The target is a ricin B lectin domain-containing protein from Actinoplanes.

Target sequence: MRSIFRWFAVLVASALGAAVGPLPASAQASQNLWNAKSDWCLESQNQANVEVFMSECISGQREQKWVLVPAAGGHPNDYLIKPENDTGLCLDQHYSTSGPTTLLRAWQCTGVLNQRWIISVGPTANTIMNARSVWCLDQSHADNNTVPTSTVVAWPRCHLQDNQQWFNGVR

Starting binder: DDEYAKFLREQLEEYMESAKEYIEKMKKNGASKEEIMEAYAQGLDKIAYIVWRLKEEDDDDDDDDDEDEEEIIEILEEILDF

Predicted starting complex, target first:
């Protein structure tokens, strides 16, 4: 099949970290990040060491607004994900002495790898993967994966289902 | 031995296992080869990133980019198994 060979060529280029139409190096405008399965928005309380969570999107709510900042000098798809009310905070995956945990929080930006996120095109929307743990941003769903919850984690098993895919833009 | 590099290799192995399971589920559900390839192309950024990160973290790494390409192609062929 012709498509299979074209996919190999695209995959090889992406695997080398080559820029395949990358986003501009400048920071993007403030925007929402919402889950492709639930349509809920990522939200922070804009306070250091406070867990981020999911809630239904509210038009114009500043706590649901984020800025995606390309990481200079890193992997070409690296981003910082910063709350709009910039107090020097970054989306941060918690690390314990024994390794990554699923916990996500707003934390002071220090340039560490667990505050960097790889944003890639997925089947429905974008995938967002932690640059250190390689775990994926995931909104938890209850009741046989049908009921959205306020819980958002870095989940160790990355898959292509909609609860690990994210739209960005104005909601 | 770098503990972080070991962690990354374990993550790659776990991803390859879950990817094979996902592909088998898609095949059983009647997905076309094009649908399977499209879904997997979206997951390949994880494989490519892990390979790239392993190269960055290796203590005596002097490999060139052509070897990374071949490794990724081999991983892809193993996962897809067409």
């Amino acid at each position: 099949m012709r498509s299979i060979f074209r996919w190999f060529a695209v995959l090889v280029a992406s695997a080398l970290g080559a820029a395949v139409g990358p986003l501009p190096a400048s920071a993007q405008a403030s925007q929402n990040l919402w889950n492709a399965k639930s349509d809920w928005c990522l939200e922070s309380q804009n306070q250091a060491n406070v867990e981020v969570f999911m809630s239904e999107c509210i038009s114009g709510q500043r706590e649901q607004k984020w800025v995606l900042v390309p990481a200079a000098g890193g992997h070409p798809n690296d981003y910082l994900i910063k709350p709009e009310n910039d107090t020097g905070l970054c989306l941060d995956q918690h690390y314990s002495t024994s390794g990554p945990t699923t916990l996500l929080r707003a934390w002071q930006c220090t340039g560490v790898l667990n505050q960097r996120w790889i944003i890639s095109v997925g089947p429905t929307a974008n995938t967002i993967m932690n640059a250190r743990s390689v775990w994926c941003l995931d909104q938890s769903h209850a009741d046989n994966n049908t009921v959205p919850t306020s819980t958002v984690v870095a989940w160790p098993r990355c898959h292509l289902q909609d609860n690990q895919q994210w739209f960005n833009g104005v909601r | 031995d770098d503990e972080y590099a070991k962690f990354l290799r374990e993550q790659l192995e776990e991803y390859m296992e879950s990817a094979k399971e996902y592909i088998e589920k898609m095949k059983k559900n009647g997905a076309s080869k094009e649908e399977i390839m499209e879904a997997y192309a979206q997951g390949l950024d994880k494989i490519a990133y892990i390979v790239w990160r392993l190269k960055e973290e290796d203590d005596d790494d002097d490999d060139d980019d052509d070897e990374d390409e071949e490794e990724i192609i081999e991983i892809l062929e193993e996962i897809l198994d067409f």

All structures here are computed, so every effect on binding is a prediction rather than a measurement.

The first round makes two substitutions in the binder, Phe7Pro and Lys46Glu, and the predicted outcome is a large decline in binding. In the parent, Phe7 rests against the target's Pro100 and Ser133, while Lys46 lies along Met129, Val134 and Cys158 and hydrogen-bonds to the Val134 backbone. The variant cannot be placed reliably on the target. Proline may disturb the first helix and glutamate reverses a charge, but their effects cannot be separated.

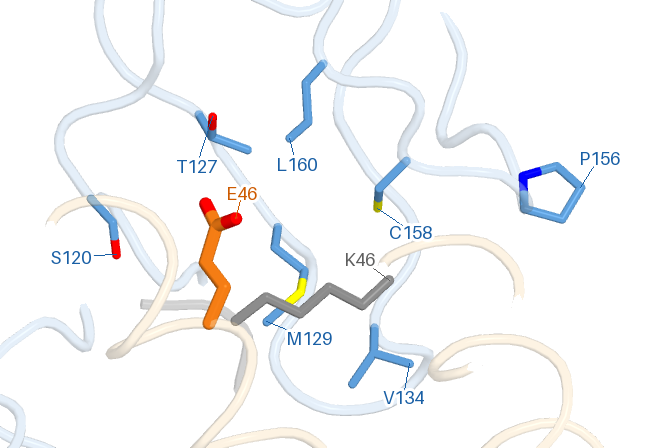
Lys46Glu near the target's Met129, Val134 and Cys158, with the old side chain gray, the new one orange and target residues blue. Dashes in these pictures mark polar contacts in a single prediction; only those that persist from model to model count as bonds in the text.

The Lys46Pro, Ala48Glu, Asp68Lys variant is expected to keep about the parent's affinity. Pro46 retains only Met129, and Lys68 makes no lasting contact, but Glu48 reaches the target's Phe5 and hydrogen-bonds to His75. As the binder shifts, its Tyr15 gains a hydrogen bond to the Val134 backbone and its Glu21 loses a salt bridge to Arg157. Gains may offset losses, and the parent stays.

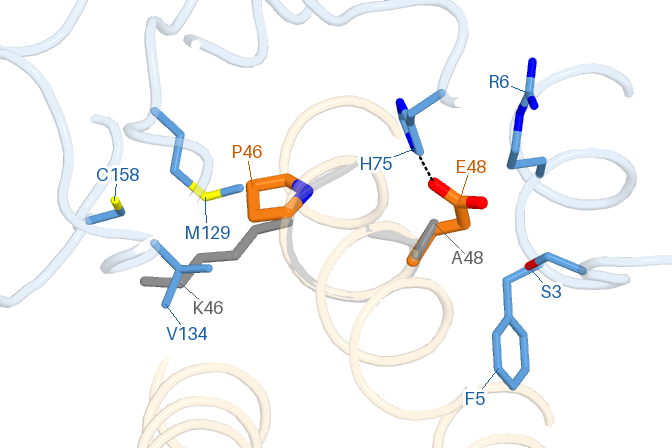
Lys46Pro and Ala48Glu with the target's Phe5, His75, Met129 and Val134.

Next comes Arg53Val, and the predicted verdict is an impaired binder. Arg53, on the second helix, leans against the target's Leu113, a contact that valine seems too short to keep. The binder also moves, losing the salt bridge from its Glu21 to Arg157. Arginine is retained.

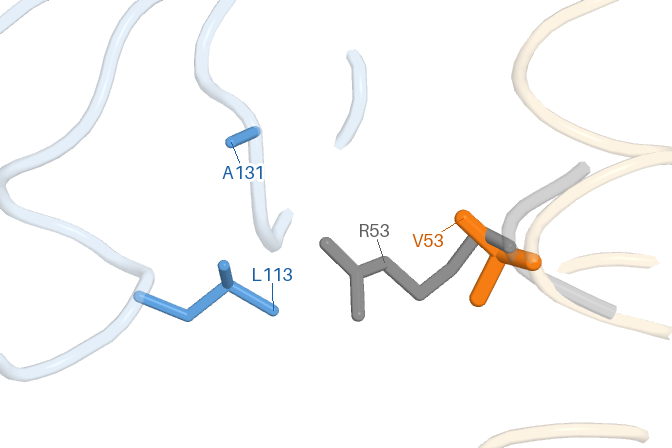
Arg53Val beside the target's Leu113 and Ala131.

Tyr40Leu leaves the binder stronger in the prediction. Neither side chain holds a contact with the target from this second-helix position, so the effect is probably indirect. In the shifted pose, binder Tyr22 meets Gln161, Glu38 meets Pro123, and Gln42 trades its Pro123 contact for a hydrogen bond to the Ser120 backbone, while Lys46 lets go of Val134. This variant becomes the parent.

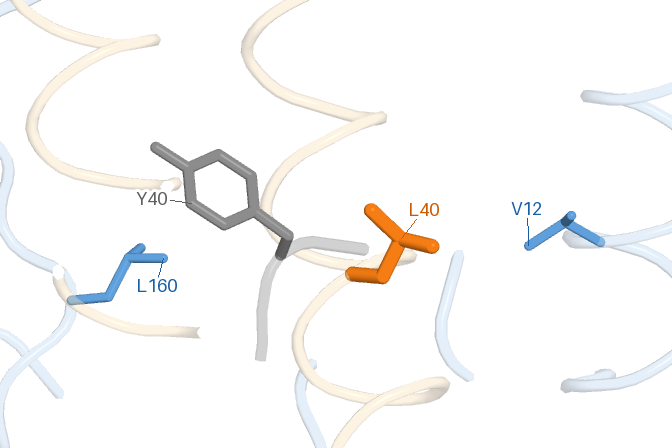
Tyr40Leu with the target's Val12 and Leu160.

Under Tyr49Glu, predicted affinity goes down sharply. Tyr49, on the second helix, nestles among the target's His75, Ile118, Met129, Ala131 and Val134 and hydrogen-bonds to the Ala131 backbone. With glutamate, no dependable complex emerges. This largely nonpolar patch probably suits a broad aromatic ring and offers little to compensate a buried charge. The substitution is dropped.

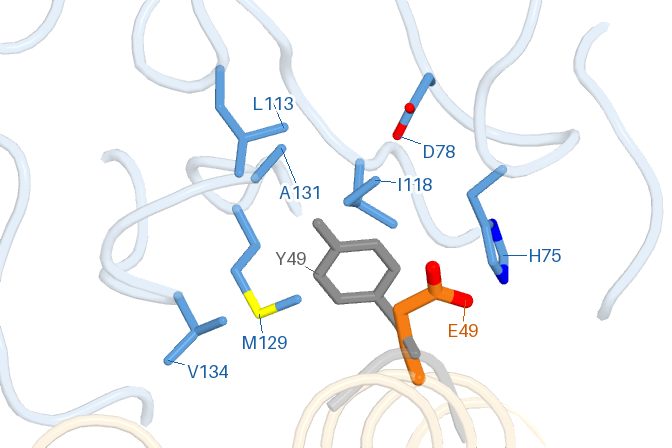
Tyr49Glu, laid onto the parent's pose, among the target's His75, Ile118, Met129, Ala131 and Val134.

The following round combines Phe7Gln with Tyr49Glu, and the computed outcome is a steep decline in binding. The rings that cover the target's Pro100 and Ser133 and its Met129 patch are both gone, and the binding mode is again uncertain. Tyr49Glu does as much alone, so this says little about position 7. The parent stands.

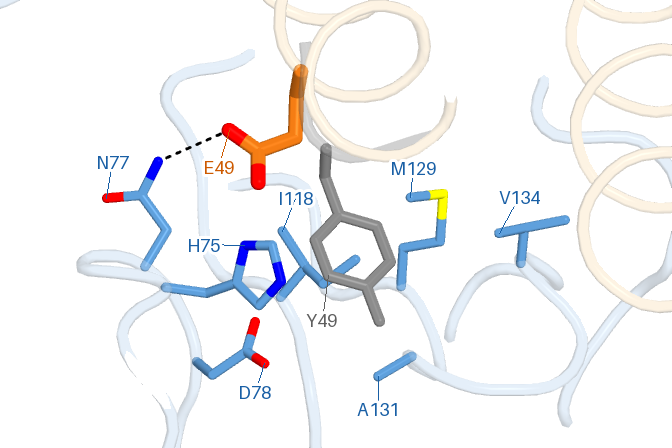
Tyr49Glu with the target's His75, Ile118, Met129 and Val134.

The Tyr15Met, Glu38Val, Gly43Ala variant is predicted to gain affinity. Met15 keeps tyrosine's contact with the target's Cys158, Val38 covers Gly122 as well as Pro123, and Ala43 just grazes Leu160. Elsewhere, binder Ala39 joins Pro123, Lys46 hydrogen-bonds to Ser120, and Lys25 hydrogen-bonds to Gln161 as Tyr22 leaves it. Valine plausibly suits the uncharged loop, and alanine generally steadies a helix better than glycine, but no single substitution can be credited. All three carry forward.

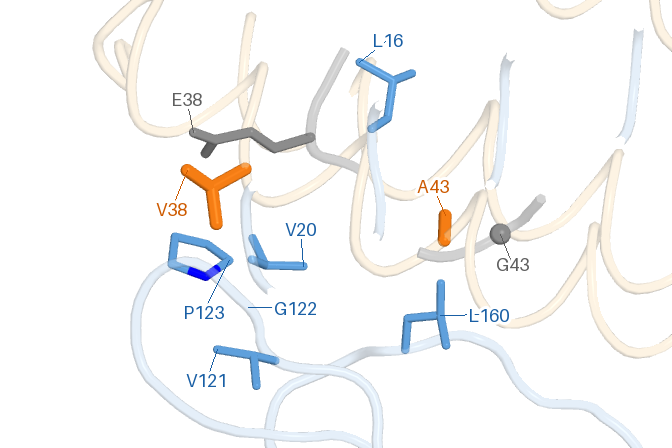
Glu38Val and Gly43Ala near the target's Gly122, Pro123 and Leu160.

For Ser18Met with Lys25Arg and Asp65Asn, the modelled verdict is an equivalent binder. Position 18 exchanges hydrogen bonds to the target's Arg157 and Cys158 backbone for packing against Cys158 and His159. Arg25 touches Gln161 but hydrogen-bonds to the His159 backbone instead. Neutral Asn65 gives up a salt bridge to Arg6, and binder Asp66 loses one to Arg2. The exchanges appear to balance, and none is kept.

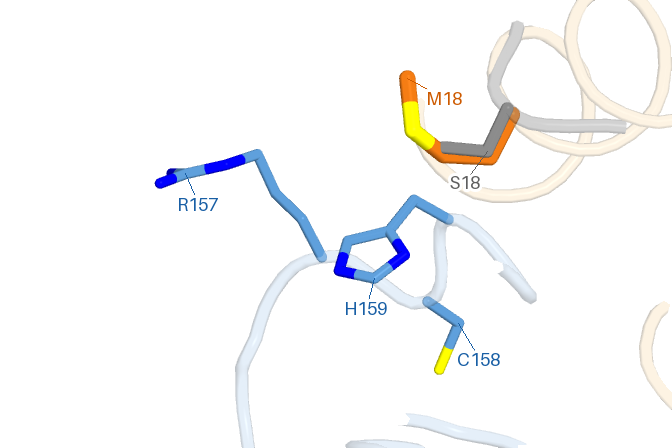
Ser18Met beside the target's Arg157, Cys158 and His159.

Glu14Asp and Ile72Ser together leave the binder with stronger predicted binding. The shorter Asp14, on the first helix, loses glutamate's salt bridge to the target's Arg157, and binder Ala41 parts from Leu16. Position 72, on the third helix, has no stable contact before or after. These contacts do not explain the gain. The pair enters the parent.

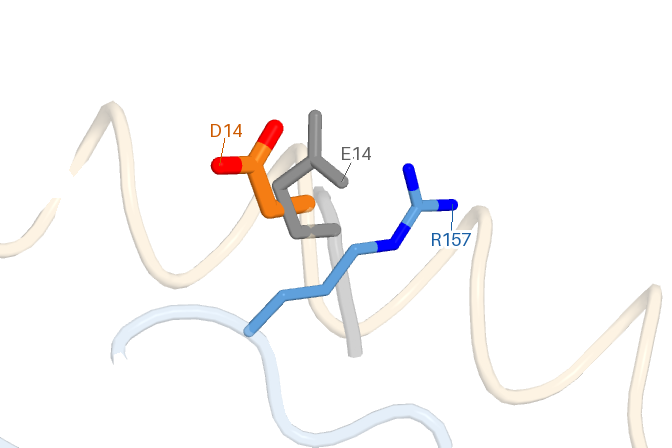
Glu14Asp beside the target's Arg157.

Under Glu17Gln, Glu35Ala and Ile47Arg, computed affinity goes down. Position 17 loses a marginal contact with the target's Arg157, Ala35 no longer reaches Pro123, and neither residue at 47 engages the target. Binder Asp14 gains a salt bridge to Arg157, but Ser18 and Lys25 lose hydrogen bonds to Cys158 and Gln161, and Val38 leaves Gly122. The cost may be spread across both helices, and the set is discarded.

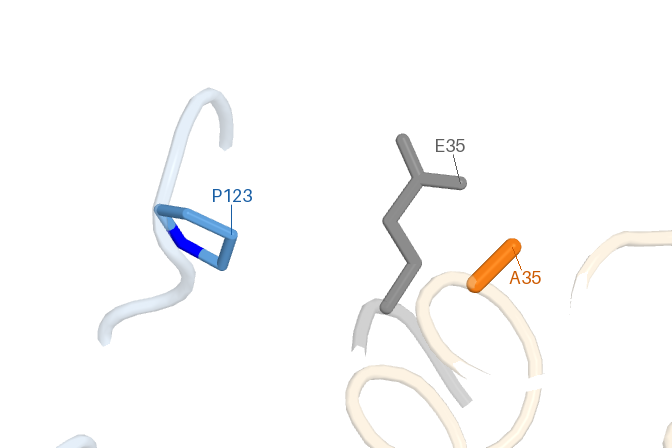
Glu35Ala beside the target's Pro123.

A single substitution follows, Tyr22Leu, and the predicted outcome is a decline in binding. Leucine still meets the target's Leu160 from the first helix, but binder Glu35 loses Pro123. The larger ring may help seat the helices against these loops, so tyrosine stays.

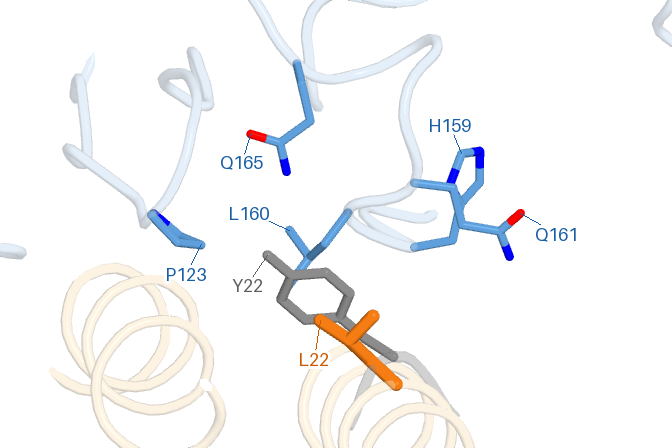
Tyr22Leu with the target's Pro123, Leu160 and Gln161.

The Met37Val, Gln42Trp, Ser72Pro variant is expected to match the parent's affinity. Gln42 hydrogen-bonds to the target's Gln165 and the backbones of Ser120 and Ala125. Tryptophan keeps the Ser120 bond and lies against Ala125, Thr127 and Gln165, perhaps replacing polar contacts with surface coverage. Val37 only brushes Leu16, and Pro72 stays clear of the target. The binder shifts, its Asp14 and Glu17 pairing with Arg157 while its Glu35 leaves Pro123. The parent is unchanged.

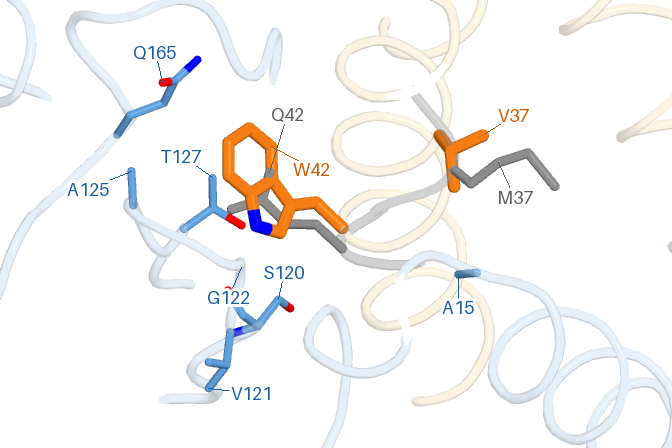
Gln42Trp and Met37Val with the target's Ala15, Ser120, Ala125, Thr127 and Gln165.

With Gln42Ser alone, the predicted verdict is an impaired binder. Serine hydrogen-bonds to the target's Val121 backbone but gives up glutamine's network and its packing from Ser120 to Thr127. Binder Ser18 and Lys25 also lose hydrogen bonds, despite a new salt bridge from Asp14 to Arg157. Since tryptophan is tolerated in its combination, reach and bulk seem to matter here. Glutamine remains.

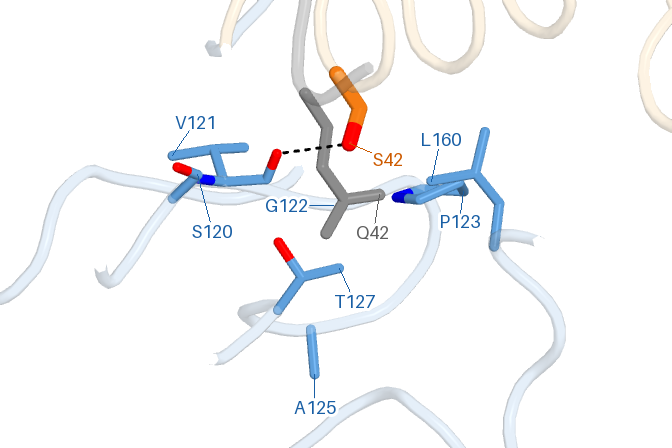
Gln42Ser among the target's Ser120, Val121, Ala125 and Thr127.

Ala39Ile with Lys46Leu leaves the binder weaker in the model. Position 39 moves from the target's Pro123 to Leu160. Lys46 by now hydrogen-bonds to Ser120, Thr127 and the Ile118 backbone, with its chain against Met129, Cys136 and Leu160, whereas leucine keeps only Met129. Binder Ser18 and Lys25 lose hydrogen bonds too. Either substitution could be responsible, and neither is adopted.

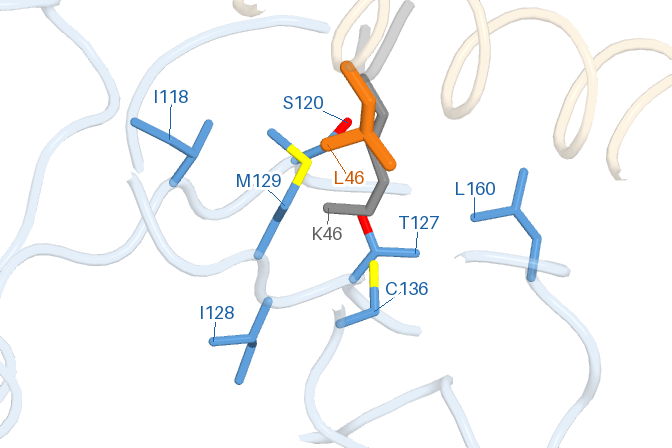
Lys46Leu with the target's Ile118, Ser120, Thr127 and Met129.

Under Lys46Leu and Arg53Met, predicted affinity holds steady. Leu46 touches the target's Ser120 and Met129 without lysine's hydrogen bonds, Met53 skims Leu113 and Ala131, and binder Trp52 loses His75. Those hydrogen bonds thus appear dispensable, which casts suspicion on Ala39Ile in the previous round without isolating it. Methionine may preserve some of the reach that valine lacks at 53. The parent is kept.

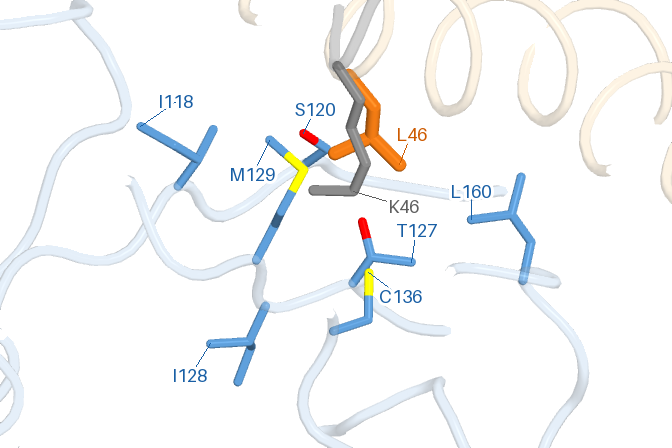
Lys46Leu near the target's Ser120, Thr127, Met129 and Cys136.

The best design overall carries Glu14Asp, Tyr15Met, Glu38Val, Tyr40Leu, Gly43Ala and Ile72Ser. It is predicted to bind far better than the starting binder, with a confidently modelled interface.

Final binder: DDEYAKFLREQLEDMMESAKEYIEKMKKNGASKEEIMVALAQALDKIAYIVWRLKEEDDDDDDDDDEDEEESIEILEEILDF

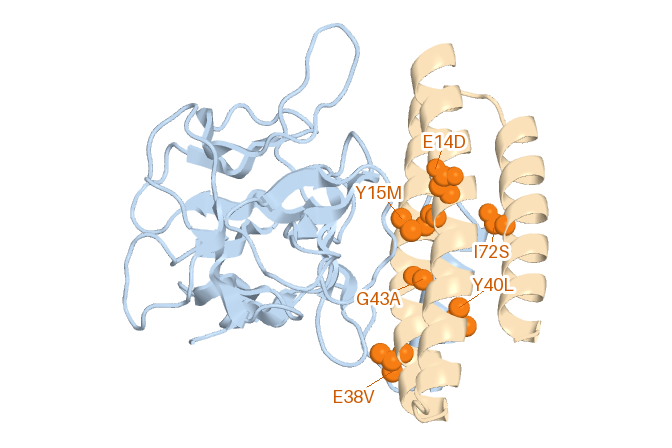
The whole final complex, with the target pale blue, the binder pale orange and side chains that differ from the start as orange spheres.

Against this target, the predictions favor an interface built on the binder's first two helices. The clearest preference is for Tyr49 on the nonpolar patch around the target's Ile118, Met129 and Val134. They also favor a sizeable hydrogen-bonding side chain at 42 near Ser120, a long one at 53 toward Leu113, and tyrosine over leucine at 22 against Leu160. Small nonpolar residues at 38 and 39 fit the Pro123 loop, though they are tested only in combinations. Lys46 is well connected but can be replaced in some settings. Along the first helix, Phe7 covers Pro100, while Ser18, Glu21 and Lys25 supply polar partners for Arg157 and Gln161.

The predictions argue against an acidic residue at 49, short side chains at 42 or 53, and proline at 7 combined with glutamate at 46. An extra salt bridge to Arg157 does not reliably help, whereas a substitution away from the contacts, such as Tyr40Leu, can improve predicted binding, apparently by changing how the helices sit.